# Mutations in a minibinder against a VOC family protein from Pseudomonadota

Target sequence: MFDHIGIKVRDLQASAAFYAAVLGPLGHELGYADEASVGFGPAAAPSLWLYACDTPVGPGSHIAFRAADPAAVDRFHRAALQAGGRDNGAPGPRPHYSDTYYAAFVIDPDGNNVEAVRP

Starting binder sequence: SMSLDEILKILRKRPKEKDGRKLIKIAEKLKKKEKLTEDEQIDLYVKGAKFLFRKLTFSKMIAYVKKVKAARQ

Folding the sequences together gives this model.
């Protein structure tokens, strides 16, 4: 559905480190970097873009990344907390969504609610 | 995407850093196709990213990417 999503970040270097840490367990990697932007995603096809922003960023958004299995969700959450993210929902089933929905939630450096999910 | 050899080259430029030496040992295990423990996997993701995107390393990576793109034109 999406080709890519761009988010504005207050500190490009810090956010790049955070997203590299949390997207690695989900199978994504750094595909582009310069002084203004960093791109992550499948090899040679960055689909999450971080853009440096000198102005105040607004309230956070919600972004959910697909995970291959529950272990990837667990690693995402552990990596996020060790990378300085804030816990927003420990790894576990979400039966109100579906019988198989397994997810974790963290807050990124700019206040975005970031989820990893095996639907 | 960055290869294990490219990562090792960056890490070996700072041989006295504790996290850098830890990452070198992890990368050497990966080259030998040895299995990482769960703690080593998390260390690879978190410490690897932090080391790679440190201010000094980040500036060098941007400069390298620009040089590679210019040479490929």
């Amino acid at each position: 559905m999406f080709d890519h999503i761009g988010i504005k970040v207050r500190d490009l270097q810090a956010s790049a480190a955070f997203y590299a840490a949390v997207l690695g367990p989900l199978g994504h990697e750094l595909g582009y970097a310069d002084e203004a932007s960093v791109g992550f995603g499948p090899a040679a096809a960055p689909s999450l873009w971080l853009y440096a922003c000198d102005t105040p960023v607004g309230p956070g958004s919600h972004i959910a990344f697909r995970a291959a299995d529950p272990a990837a969700v667990d690693r995402f959450h552990r990596a996020a907390l060790q990378a300085g993210g804030r816990d927003n929902g420990a790894p576990g089933p979400r039966p109100h969504y579906s019988d198989t929905y397994y997810a974790a939630f963290v807050i990124d450096p700019d206040g975005n609610n970031v989820e990893a999910v095996r639907p | 995407s960055m290869s294990l050899d490219e990562i090792l080259k960056i890490l070996r430029k700072r041989p006295k850093e504790k996290d850098g030496r830890k990452l070198i040992k992890i990368a050497e295990k990966l080259k030998k196709k040895e299995k990482l423990t769960e703690d080593e996997q998390i260390d690879l993701y978190v410490k690897g990213a932090k080391f790679l995107f440190r201010k000094l390393t980040f500036s060098k990576m941007i400069a390298y990417v620009k040089k590679v793109k210019a040479a490929r034109q």

All structures and effects on binding described here were computed, and none was measured in an experiment.

## Binder helix 3 and the target's helical face

The first variant combined I42L and Y45F in helix 3 of the binder. In the starting design, I42 lay against target R75 and R78, while Y45 covered target A21, G24 and P25. The variant was predicted to bind more weakly, and the starting design was retained. No reliable model of the new complex emerged. Both mutations were conservative, one moving a branch point and the other removing a hydroxyl, so at least one position seemed sensitive to fine detail.

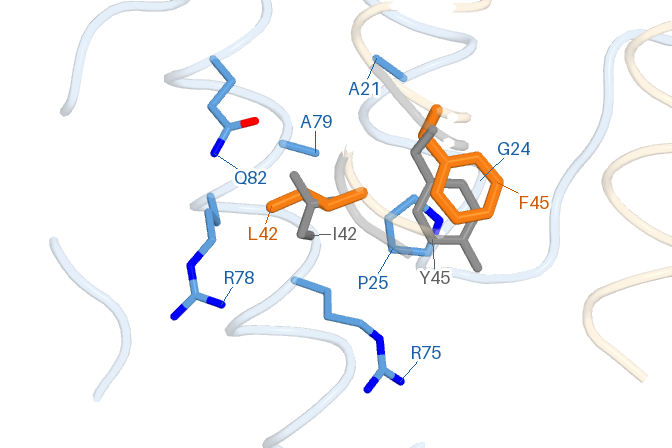
Binder mutations I42L and Y45F near target A21, G24, P25, R75 and R78, with old side chains in gray, new ones in orange and target residues in blue. Here and below, any dashes link polar atoms that lie close in one sampled model; the text follows the consensus of the predictions, so the two can differ.

I42Q was next paired with F53Y. Binder I42 had contacted the two target arginines, and F53 had rested on target A16, A17, A20 and L30 while its backbone hydrogen-bonded to Q13. Predicted affinity fell sharply from that of the starting design. The binder's placement became uncertain. Both mutations added polar groups to nonpolar contacts, where shedding water may have been costly, but their shares of the loss could not be separated.

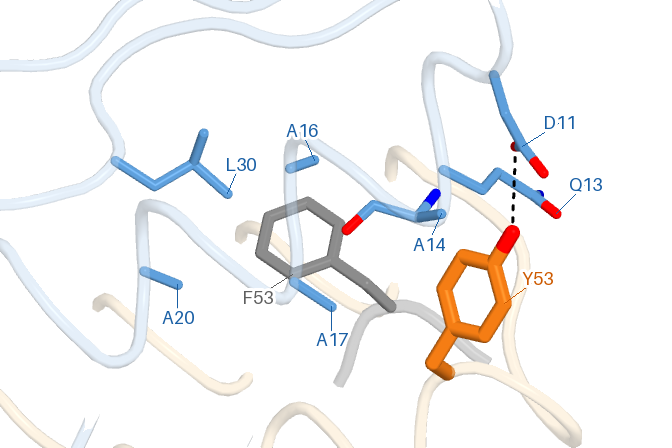
Binder mutation F53Y with target Q13, A16, A17, A20 and L30.

Another variant joined Y45F with F53Y, removing a hydroxyl from the binder ring over target A21, G24 and P25 and adding one to the ring over A16, A17, A20 and L30. It ranked lower than the starting design. Its contacts could not be assigned with confidence. The two aromatic sites were apparently not interchangeable, perhaps because the alanine and leucine side chains around binder position 53 offered a hydroxyl no partner.

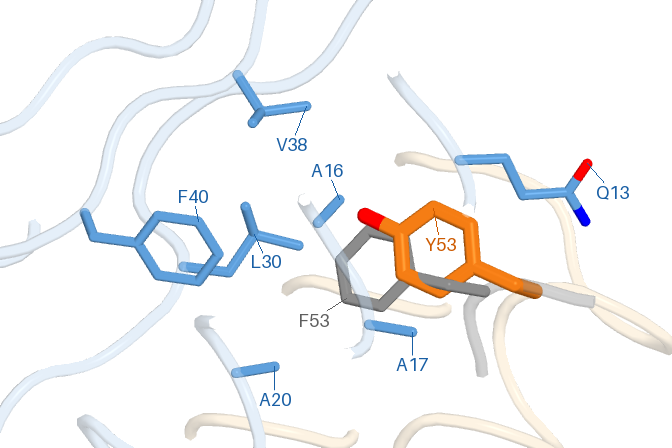
Binder mutation F53Y among target A16, A17, A20, L30, V38 and F40.

Y45V was tested together with K69V in binder helix 4. Y45 had lain across target A21, G24 and P25, whereas K69 had only grazed target Y32. The pair underperformed the starting design in silico by a wide margin. No dependable binding pose was found. A short valine probably could not cover the surface reached by tyrosine, and two new β-branched residues may also have weakened the binder's helices.

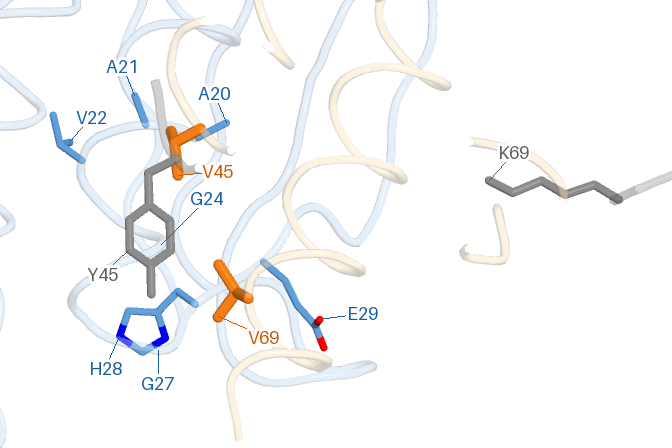
Binder mutations Y45V and K69V, laid onto the earlier design's pose, near target A20, A21, G24, H28 and E29.

The single mutation A49W placed a large indole where the binder's methyl group had met target A17, A20 and A21. It was predicted to diminish binding relative to the starting design. The model did not settle on a clear arrangement. Alanines facing alanines let helices approach closely, and tryptophan plausibly held these two apart.

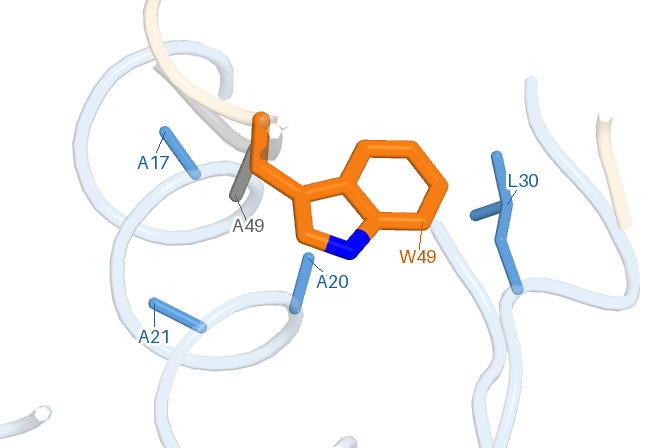
Binder mutation A49W opposite target A17, A20, A21 and L30.

## Nonpolar contacts and the flanks of helices 3 and 4

Y45L and F58R replaced an aromatic residue on each of the binder's contacting helices. Y45 had touched target A21, G24 and P25, and F58 had nestled against target L12, Q13 and V38. This variant ranked far lower than the starting design. It yielded no trustworthy contacts. A charge beside target leucine and valine was a likely liability, as was the loss of a flat ring over glycine and proline, although neither mutation was tested alone.

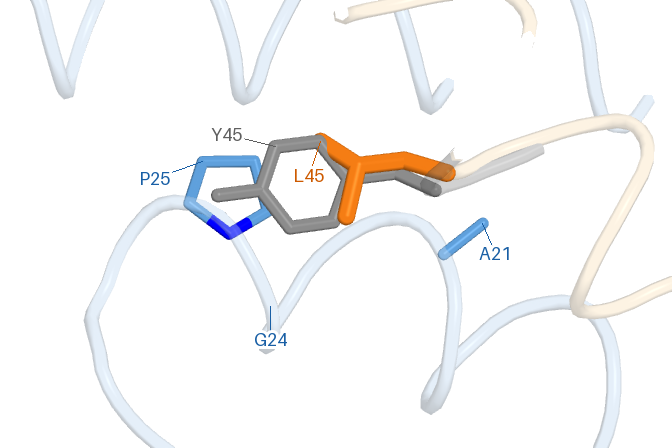
Binder mutation Y45L beside target A21, G24 and P25.

D39L was combined with K69N. Binder D39 had formed a salt bridge with target R78, and K69 had made only glancing contact with target Y32. Compared with the starting design, predicted affinity fell. The bound geometry was unresolved, but leucine could not have preserved the salt bridge. That loss offered a simple explanation, though a cost from replacing K69 could not be excluded.

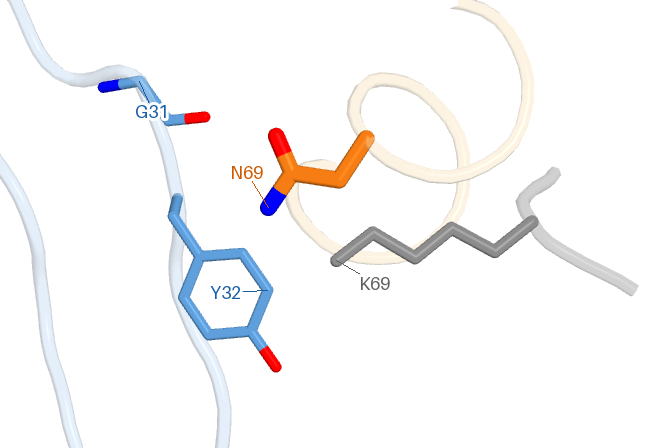
Binder mutation K69N, laid onto the earlier design's pose, near target G31 and Y32.

V46L lengthened a binder side chain that had fitted against target A79, Q82 and A83. The variant was predicted to bind much more weakly than the starting design. It could not be placed reliably on the target. Because leucine is also nonpolar and suits helices well, the result pointed to shape: the space against this target helix may have been too shallow for it.

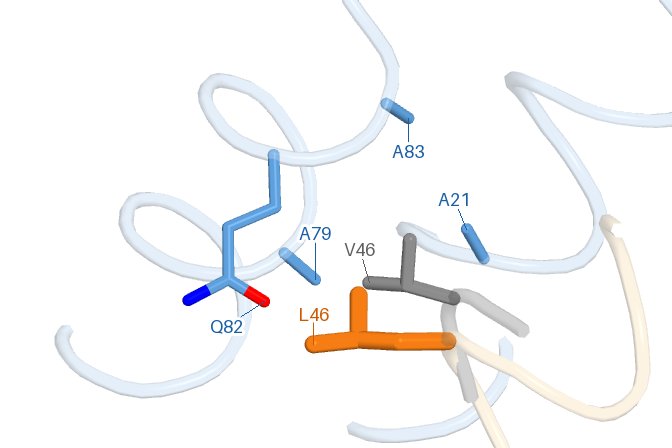
Binder mutation V46L with target A21, A79, Q82 and A83.

A49F introduced a phenyl ring at the binder alanine facing target A17, A20 and A21. Predicted affinity fell steeply, leaving the starting sequence as the best design so far. No convincing complex was obtained. Together with A49W, the result suggested that this contact had no room for an aromatic side chain, however well its nonpolar character matched the target.

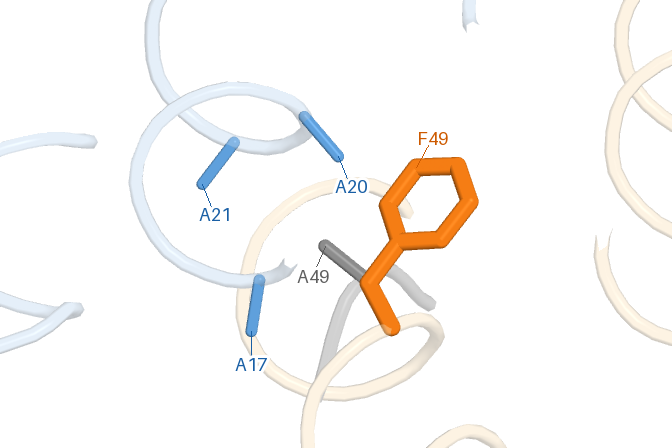
Binder mutation A49F opposite target A17, A20 and A21.

## The arginine patch and nearby binder positions

K22L, in binder helix 2, was introduced with I42M. K22 had made no persistent contact with the target, and I42 had leaned on target R75 and R78. The variant was predicted to bind more tightly than the starting design and became the best design so far, with both mutations carried forward. L22 likewise had no lasting target contact, while M42 kept both arginines and also reached target A79. Flexible, unbranched methionine may have followed the nonpolar stems of the arginines more closely. An indirect contribution from K22L remained possible, since the mutations were not separated.

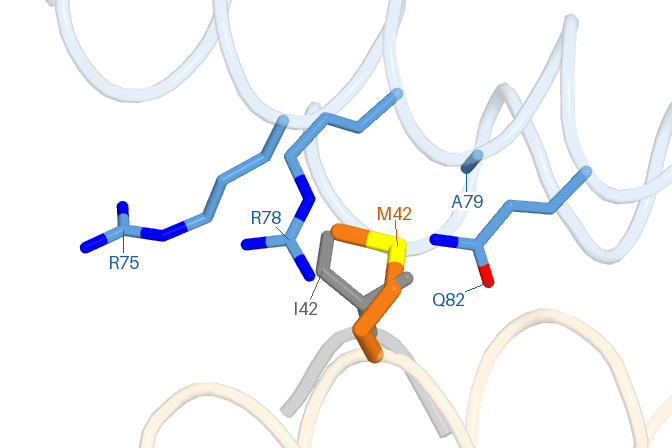
Binder mutation I42M beside target R75, R78, A79 and Q82.

On this background, E40D shortened a residue of binder helix 3 that had no consistent target partner. The variant ranked far lower than the best design so far and was discarded. D40 had no such partner either, so the contacts did not explain the loss. Aspartate favors helices less than glutamate does and might have disturbed the segment presenting binder E38, D39 and M42.

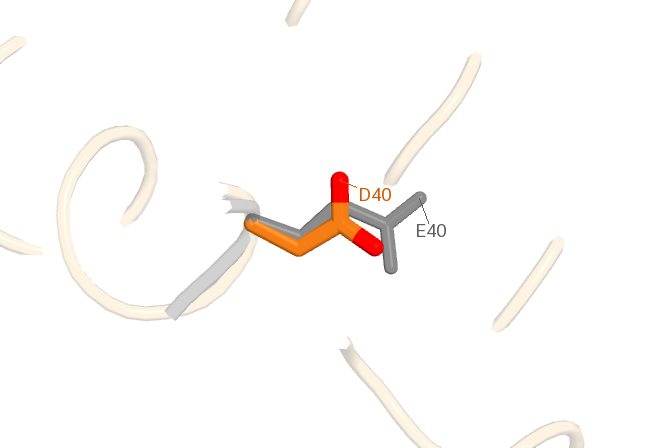
Binder mutation E40D, with no target residue close enough to be drawn.

G48A added a methyl group in binder helix 3, where glycine had not steadily engaged the target. Relative to the best design so far, it was predicted to diminish binding greatly, and glycine was kept. The resulting pose was too uncertain to interpret. Alanine usually stabilizes a helix, so the cost may instead have come from crowding within the binder's own fold.

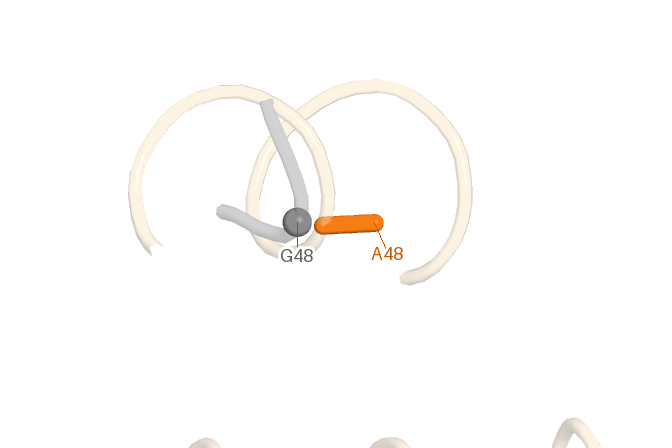
Binder mutation G48A, with no target residue within drawing distance.

## The connecting loop, helix 4 and charged positions

R54L, in the binder loop after helix 3, was paired with I62M in helix 4. In the best design so far, R54 brushed target Q13 and I62 sat against target D34 and E35. The variant underperformed that design in silico, and neither mutation was kept. L54 packed against Q13, and the backbone hydrogen bond from binder F53 to Q13, seen in the starting design, returned. M62, however, touched only D34. Losing the E35 contact or the arginine may have outweighed the gains at Q13.

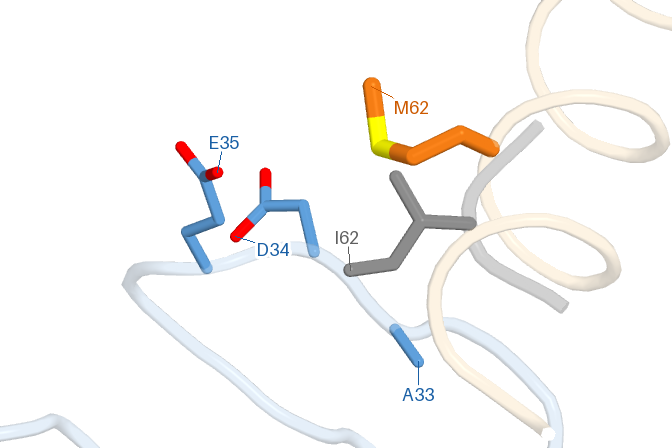
Binder mutation I62M near target A33, D34 and E35.

M42E put a negative charge where the binder's methionine had contacted target R75, R78 and A79. Predicted affinity fell far below that of the best design so far, and methionine was retained. No reliable pose showed whether the glutamate could pair with either arginine. Position 42 appeared to need nonpolar packing, consistent with the variant containing I42Q. Binder E38 and D39 already paired with these arginines, and another carboxylate may have added repulsion within the binder.

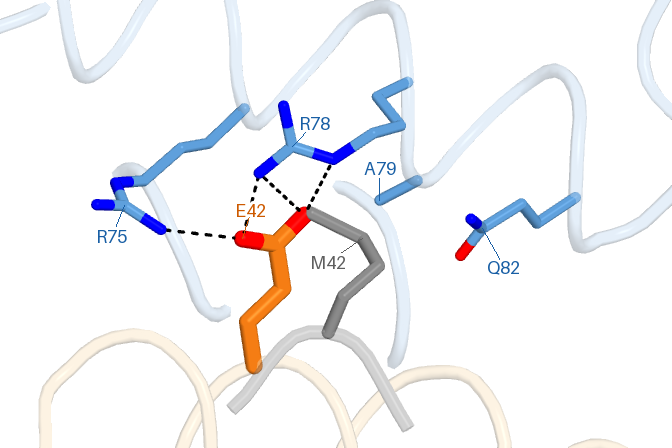
Binder mutation M42E with target R75, R78, A79 and Q82.

E38K reversed the charge of the binder residue that had formed a salt bridge with target R75. The variant was predicted to bind far more weakly than the best design so far and was set aside. Its position on the target was poorly defined. Lysine presumably replaced an attraction with repulsion from R75 and perhaps the neighboring R78.

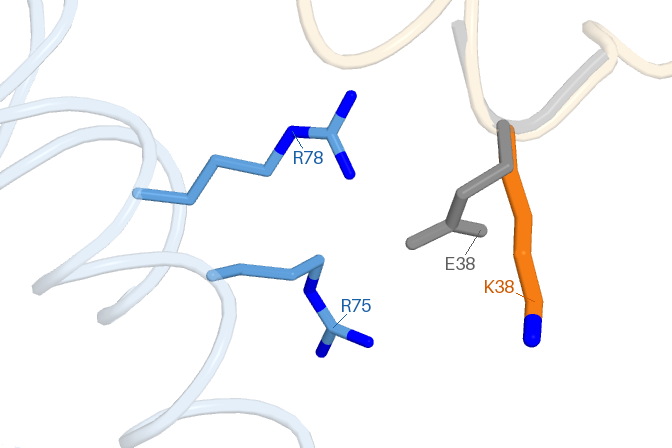
Binder mutation E38K near target R75 and R78.

V68K replaced a valine in binder helix 4 that had no stable contact with the target. Predicted affinity rose above that of the best design so far, and the mutation was kept. K68 did not steadily touch the target either, but the backbone hydrogen bond between binder F53 and target Q13 reappeared. That bond had also returned in the lower-ranking R54L and I62M variant, so the contacts alone did not explain the gain. Lysine, more favorable in a helix than valine, may have steadied helix 4.

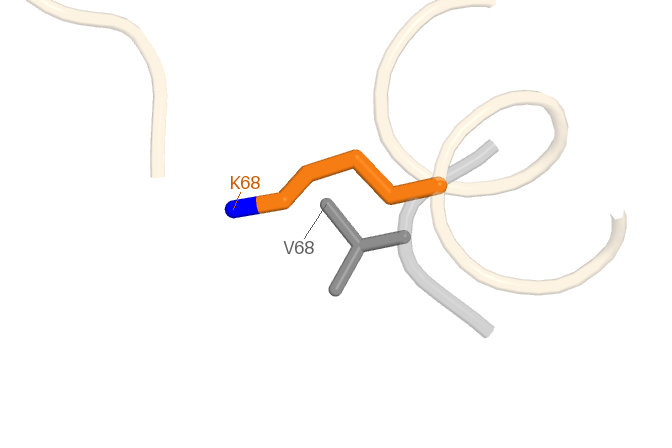
Binder mutation V68K, with no target residue near enough to be shown.

## The interface as a whole

The best design overall carried K22L, I42M and V68K. It ranked far higher than the starting design, and its interface was predicted with moderate confidence.

Final binder sequence: SMSLDEILKILRKRPKEKDGRLLIKIAEKLKKKEKLTEDEQMDLYVKGAKFLFRKLTFSKMIAYVKKKKAARQ

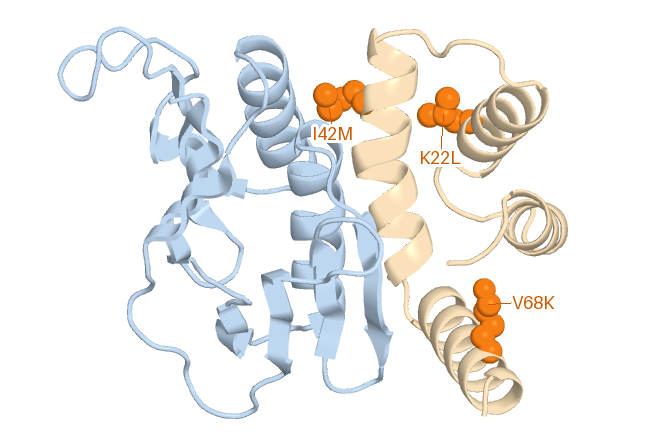
The final complex, with the target in pale blue, the binder in pale orange and side chains that differ from the start as orange spheres.

The predictions favored a closely fitted, largely nonpolar face on binder helix 3. This meant a small alanine at position 49 against target A17, A20 and A21, a compact valine at 46 against A79, Q82 and A83, and a flexible methionine at 42 along R75, R78 and A79. Two binder rings completed the face: Y45 over target G24 and P25, and F53 against A16, A17, L30 and V38, with its backbone bonded to Q13. At one end, acidic binder residues E38 and D39 paired with target R75 and R78, respectively.

Binder helix 4 extended the modelled interface, with F58 on target Q13 and A33, M61 on L30, I62 on D34 and E35, and K66 in a salt bridge with E35. Binder M61 and K66 were never varied, and the preferences at 39, 45, 53, 58 and 62, like that for methionine over isoleucine at 42, rested on paired mutations.

Single mutations indicated most clearly what the predictions disfavored in the binder: aromatic bulk at 49, leucine at 46, a negative charge at 42 and a positive charge at 38. Away from direct contact, they favored keeping E40 and G48 and placing lysine at 68, possibly because these residues supported the helices that met the target.